# Nanobody mutants against ferrous iron transport protein A

The nanobody covered a loop near the N-terminus of bacterial ferrous iron transport protein A, along with the adjoining helix and part of a C-terminal strand. This surface mixed small hydrophobic residues with serines and charged side chains. All structures and changes in binding described here were computed, not measured.

Target: MSHPAEPIHRDAISPDRVPRAREDHVAEAPVSLASLEVGATARVVSVDAEGPAGRRLQDLGFVPGTLVEVRRRAPLGDPVEFELRGTHLCLRRGEAARIRVRRA

Starting binder: QVQLQESGGGLVQAGGSLRLSCAASGTISNIFWMGWYRQAPGKEREFVATIESSGVTFYADSVKGRFTISRDNAKNTVYLQMNSLKPEDTAVYYCAVALRSRPRSPYWGQGTQVTVSS

In silico complex, binder last:
């Protein structure tokens, strides 16, 4: 059974059921990219910024659906290095706070 | 270990307003976010709004501009101000709280019914 341990690999206790996909979708709340720990992976939902700041983040590749990984923090804790589409980018925490993501 | 108590639901005419509250109690340390989901009959539970401990808020597109989430940090209480209510907002509204120690496994309240009549 699935129910003792909840990973995807519950063997055939319950065959594939559509409701499980819906529950997975509901379970993930969007959070700010700035809130994630090093090593976390997430997908971009949106950028909550107007004008040049938001355009810049979108031009850097922070657009809906993009997979982002938190790579490391600088020794002073800011900026934070991210990886997306094979590119490494640094953002300050304030910039990353404008990027809404869901954990992957 | 964490108990959530929602209040403020009820019956209201379209165009009206309601304010939901959810108080968290029990063994609470290091809250990541608090928020609201809702579930209409025959539908999946869907995201409505969250507020992170930092104060950052997120809203579902269907409620932006009409709903406002806020939090009283001293009381570990989250609020949802719902304005310009529509019949499609009818649902059971569930409070959820995630701790940083288990960020993908939030605690859920029992829900409060909101019914919006035409």
């Amino acid at each position: 059974m699935s129910h003792p341990a909840e990973p995807i690999h519950r063997d055939a206790i319950s065959p594939d059921r559509v409701p499980r996909a819906r529950e997975d979708h509901v379970a993930e709340a969007p959070v700010s990219l700035a809130s994630l720990e090093v090593g976390a992976t997430a997908r971009v939902v949106s950028v909550d910024a107007e004008g040049p700041a938001g355009r810049r983040l979108q031009d850097l590749g922070f657009v809906p659906g993009t997979l982002v990984e938190v790579r490391r923090r600088a020794p002073l804790g800011d900026p934070v290095e991210f990886e997306l589409r094979g590119t490494h980018l640094c953002l300050r925490r304030g910039e990353a706070a404008r990027i809404r993501v869901r954990r992957a | 270990q964490v108990q959530l108590q929602e209040s403020g639901g009820g019956l209201v005419q379209a165009g009206g307003s309601l304010r939901l509250s959810c108080a968290a109690s029990g063994t609470i340390s290091n809250i990541f976010w608090m928020g609201w989901y809702r579930q209409a009959p025959g539908k999946e539970r869907e995201f409505v709004a969250t507020i992170e401990s930092s104060g950052v808020t997120f809203y579902a597109d269907s409620v932006k501009g009409r709903f406002t989430i806020s939090r009283d940090n001293a009381k570990n209480t989250v609020y949802l101000q719902m304005n310009s209510l529509k019949p499609e907002d009818t649902a059971v509204y569930y409070c959820a709280v995630a701790l940083r120690s288990r960020p993908r496994s939030p605690y859920w309240g029992q829900g409060t019914q909101v019914t919006v009549s035409s």

At the start, binder F32, W33, F47 and F58 lay along target A29 to S35, and binder E52 hydrogen-bonded to target S32. Each mutant was made from the incumbent, the best design so far, and compared with it.

Mutant 1. I'd call F to N at position 58, L to G at 99 and P to D at 103 a heavy loser for predicted binding. F58 had rested on target P30, V31, S32 and R100, and P103 on target R103, while L99 had no regular partner. No reliable pose emerged, perhaps because nonpolar contact was lost.

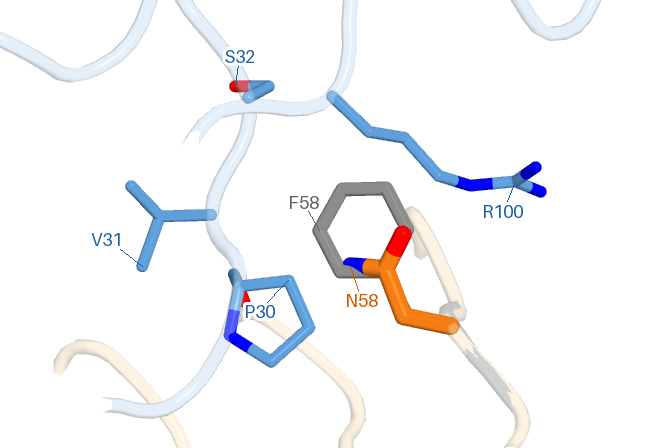
F to N at 58, overlaid on the earlier pose beside target P30, V31, S32 and R100, with the old side chain gray, the new orange and target residues blue. Here and below, any dashes link polar atoms that lie close in one sampled model; only those that persist from model to model count as bonds in the text.

Mutant 2. Binding was examined for E to R at position 52 with R to I at 104, and the prediction was a large loss against the incumbent. E52 had hydrogen-bonded to the backbone and side chain of target S32, and R104 had paired with target E28. Removing both polar anchors may explain why the binder could not be placed.

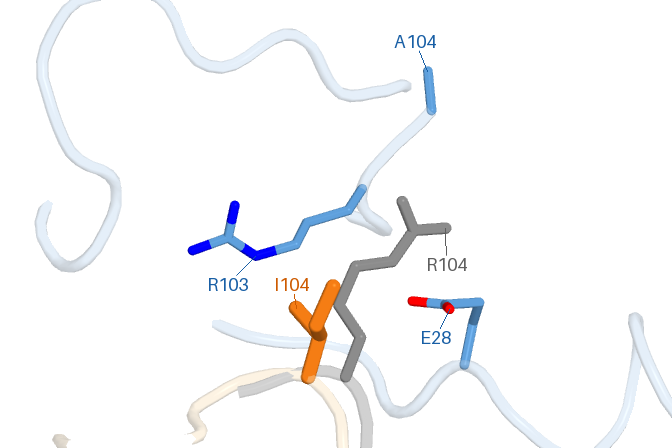
R to I at 104, overlaid on the earlier pose near target E28, R103 and A104.

Mutant 3. Predicted effect on affinity, F to L at position 32 with F to W at 58: strongly detrimental. F32 had covered target V31 and S35, next to the patch under F58. Both replacements were hydrophobic, yet the pose became uncertain, suggesting that shape also mattered.

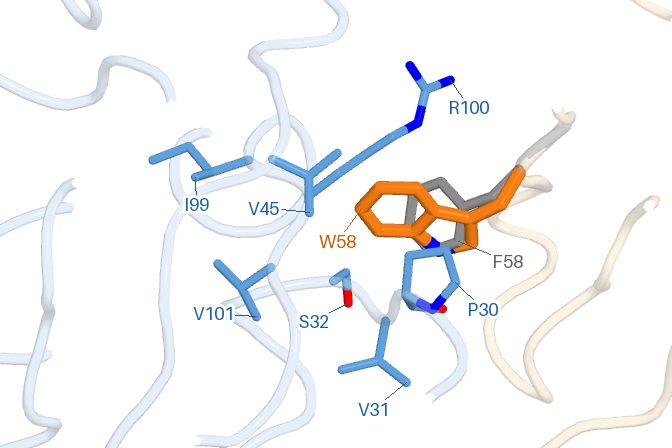
F to W at 58, overlaid on the earlier pose near target P30, V31, S32 and R100.

Mutant 4. The binder carrying F to T at position 32 and P to N at 103 fell far short of the incumbent in predicted binding. It found no dependable pose. Small polar residues probably could not replace the packing against target V31, S35 and R103.

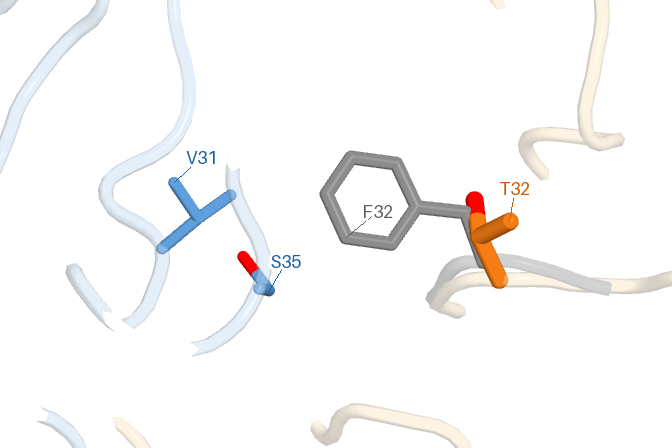
F to T at 32, overlaid on the earlier pose near target V31 and S35.

Mutant 5. Upon changing W to Y at position 33 and E to T at 52, the complex was predicted to form much less readily. W33 had lain against target A29, and threonine was probably too short to reproduce the bonds from E52 to target S32. No convincing pose was available to check this.

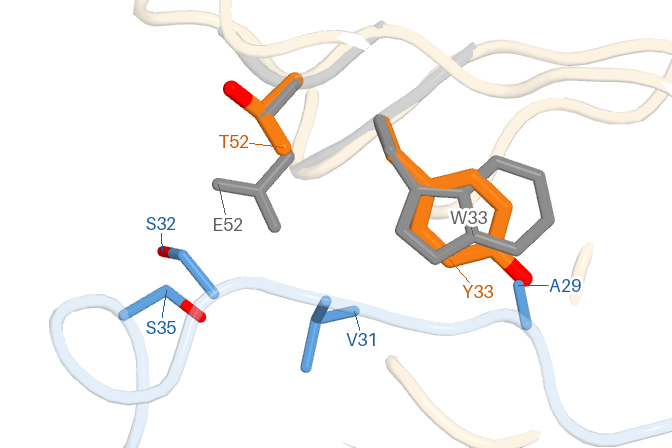
E to T at 52 and W to Y at 33, overlaid on the earlier pose near target A29, V31, S32 and S35.

Mutant 6. With F to N at position 32, E to H at 52 and F to D at 58, the binder was expected to bind far less tightly. All three original residues had met target V31, so the center of the interface was altered at once. The pose was unresolved, and the starting design remained the incumbent.

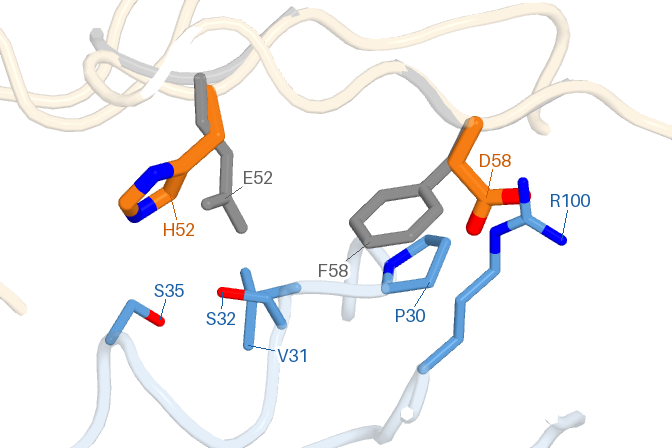
F to D at 58 and E to H at 52, overlaid on the earlier pose near target P30, V31, S32 and R100.

Mutant 7. I'd call F to I at position 58, A to K at 98 and P to I at 106 a big winner for predicted binding. I58 still covered target P30, V31 and R100. Where neither old residue had a steady partner, K98 formed a salt bridge with target E28 and I106 grazed target E23. The pose shifted: F32 reached target L36, E52 bonded to target S35, and binder K64 left the like-charged target R100, although binder R104 lost its contacts. No single change could be credited, and all three were carried forward.

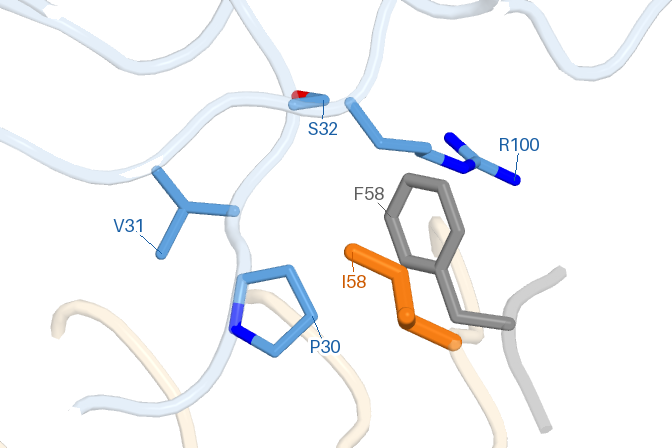
F to I at 58, with target P30, V31, S32 and R100.

Mutant 8. For F to R at position 32 with V to A at 56, computed binding showed a large loss relative to the incumbent. F32 had sat against target V31, S35 and L36, whereas V56 only brushed the target. No trustworthy pose remained, possibly because a charge suited that largely nonpolar patch poorly.

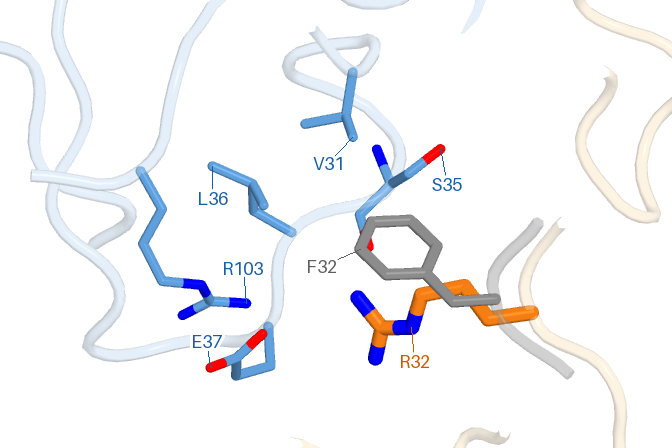
F to R at 32, overlaid on the earlier pose near target V31, S35, L36 and R103.

Mutant 9. Predicted effect on affinity, W to Y at position 33 with S to D at 105: beneficial. Y33 traded tryptophan's contact with target A29 for packing on V31 and a hydrogen bond to E28. S105 had skimmed target E23, while D105 formed a salt bridge with target R20. In the shifted pose I106 met target E28, and Y37 gave up a backbone bond to target A27 and packing on A29. Both changes were kept. The success of Y33 here hinted that T52 had been the trouble in mutant 5, though the backgrounds differed.

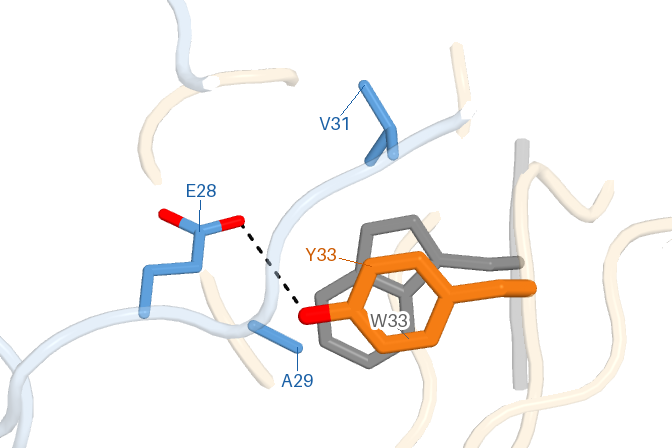
W to Y at 33, with target E28, A29 and V31.

Mutant 10. The binder carrying T to A at position 57, R to N at 100 and D to E at 105 roughly matched the incumbent in predicted binding. The salt bridge to target R20 vanished, as did hydrogen bonds to target E28, S32, S35 and R100. Binder R104 gained a bond to the backbone of target A104, which hardly explained the tie. The changes were not kept.

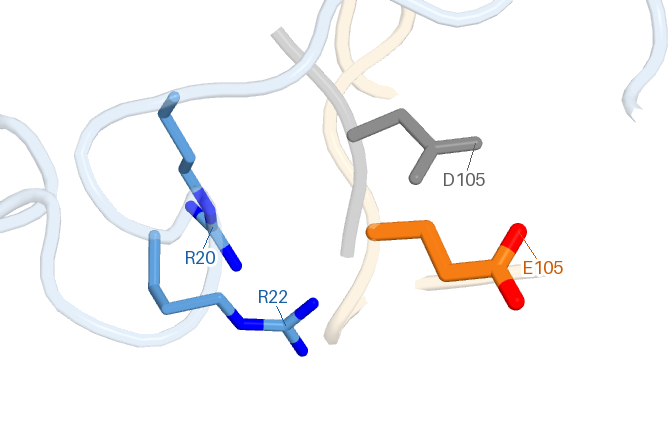
D to E at 105, with target R20 and R22.

Mutant 11. Upon changing Y to F at position 33, E to L at 52 and R to N at 100, the modelled complex formed far less readily. The old side chains had hydrogen-bonded to target E28, S32 and S35. The binder moved to target R72, A74, P75, P79 and C90, suggesting that those bonds had helped specify the site.

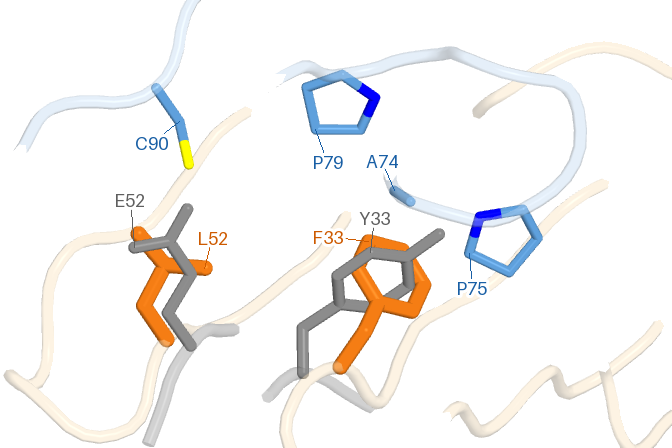
Y to F at 33 and E to L at 52, with the old binder overlaid on the new pose near target A74, P75, P79 and C90.

Mutant 12. With F to R at position 32 and R to D at both 100 and 104, much weaker binding was expected. R32 lost the ring's packing and sat near target R103, where the like charges presumably repelled. D100 lacked the former bond to the backbone of target S35, and position 104 had no steady partner either way.

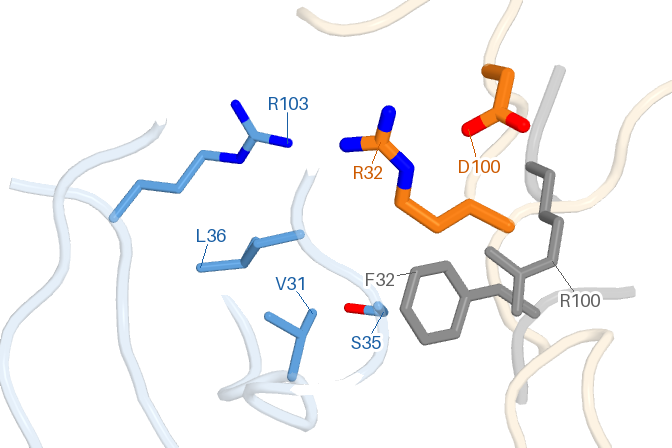
F to R at 32 and R to D at 100, with target V31, S35, L36 and R103.

Mutant 13. I'd call I to E at position 58 with K to N at 98 a loser for predicted binding, by a wide margin. The binder could not be placed reliably. Glutamate was probably a poor cover for target P30 and V31, and neutral asparagine could not keep the salt bridge to target E28.

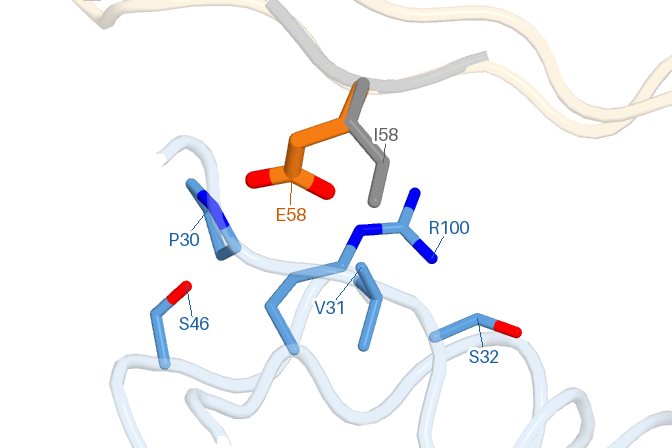
I to E at 58, overlaid on the earlier pose near target P30, V31, S32 and R100.

Mutant 14. Binding was computed for F to L at position 32, S to L at 54 and I to R at 58, and the result was a large loss. L32 kept target S35 but lost V31 and L36, and position 54 stayed peripheral. R58 lost target V31 and brought a like charge near target R100, while F47 slipped off target P30 as the pose shifted. Thinner packing and repulsion plausibly both contributed.

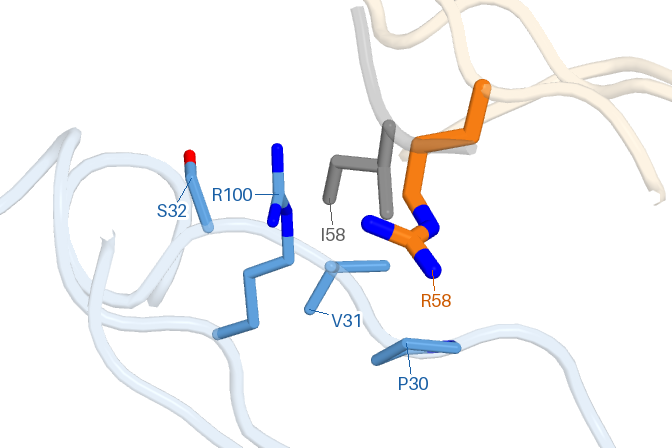
I to R at 58, with target P30, V31, S32 and R100.

Mutant 15. Predicted effect on affinity, F to H at position 32 with T to I at 50: beneficial. H32 gave up target L36 but stayed on V31 and hydrogen-bonded to S35, which binder E52 released. I50 settled against target A29, where threonine had made only glancing contact. A polar ring and a larger nonpolar side chain apparently suited these spots, and both were kept.

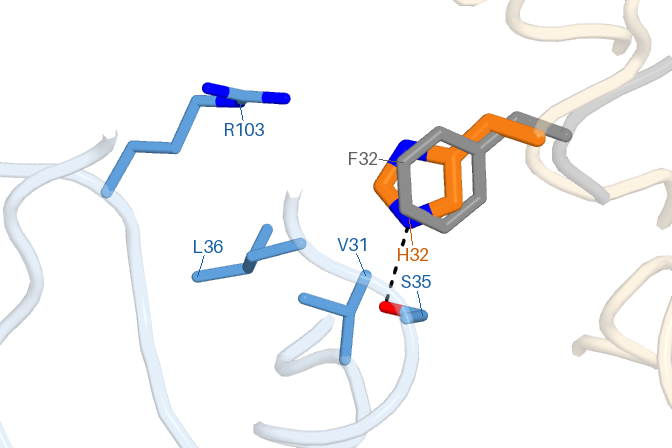
F to H at 32, with target V31, S35, L36 and R103.

Mutant 16. The binder carrying I to Y at position 50 and I to Q at 58 greatly underperformed the incumbent in predicted binding. The isoleucines had covered target A29, P30, V31 and R100, and no clear pose survived their replacement. Tyrosine may have been too bulky, or glutamine too polar.

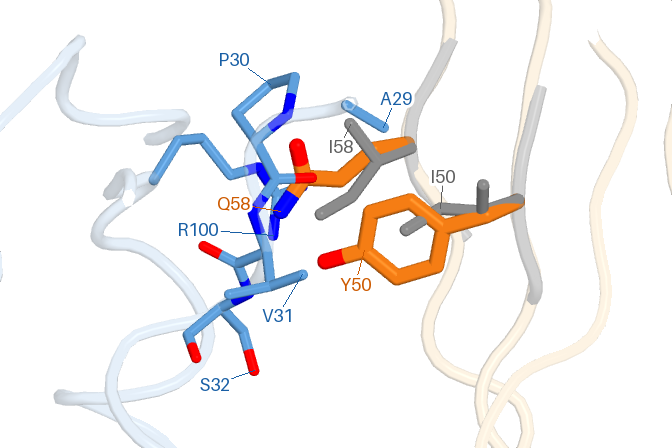
I to Q at 58 and I to Y at 50, overlaid on the earlier pose near target A29, P30, V31 and R100.

The best design was mutant 15, predicted to bind far better than the start and with a confidently modelled interface. It carried H32, Y33, I50, I58, K98, D105 and I106.

Final binder: QVQLQESGGGLVQAGGSLRLSCAASGTISNIHYMGWYRQAPGKEREFVAIIESSGVTIYADSVKGRFTISRDNAKNTVYLQMNSLKPEDTAVYYCAVKLRSRPRDIYWGQGTQVTVSS

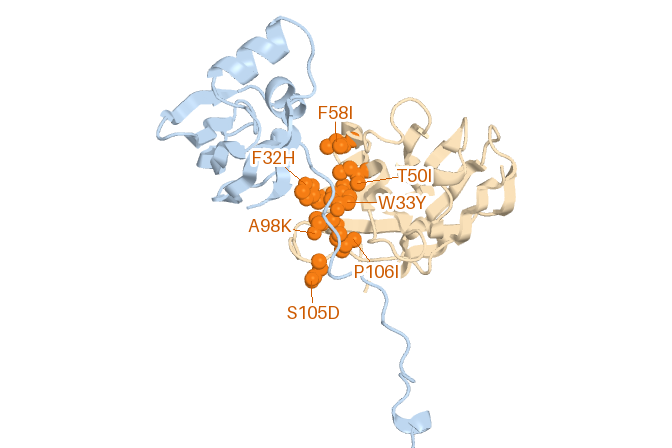
The whole final complex, with the target pale blue, the binder pale orange and side chains that differ from the start as orange spheres.

The predictions favored close nonpolar cover of target A29, P30 and V31, supplied by binder F47, isoleucines at 50 and 58, and rings at 32 and 33. Framework Y37, R45 and W108 covered target V26. Around this core they favored matched polar partners: binder K98 for target E28, E52 for target S32, and binder H32 and R100 for target S35. The salt bridge from D105 to target R20 seemed dispensable.

Because changes always came in groups, the cautions are inferences. The predictions argued against replacing binder E52, removing the ring at 32, putting polar, charged or oversized residues at 58, and bringing arginine close to target R100 or R103.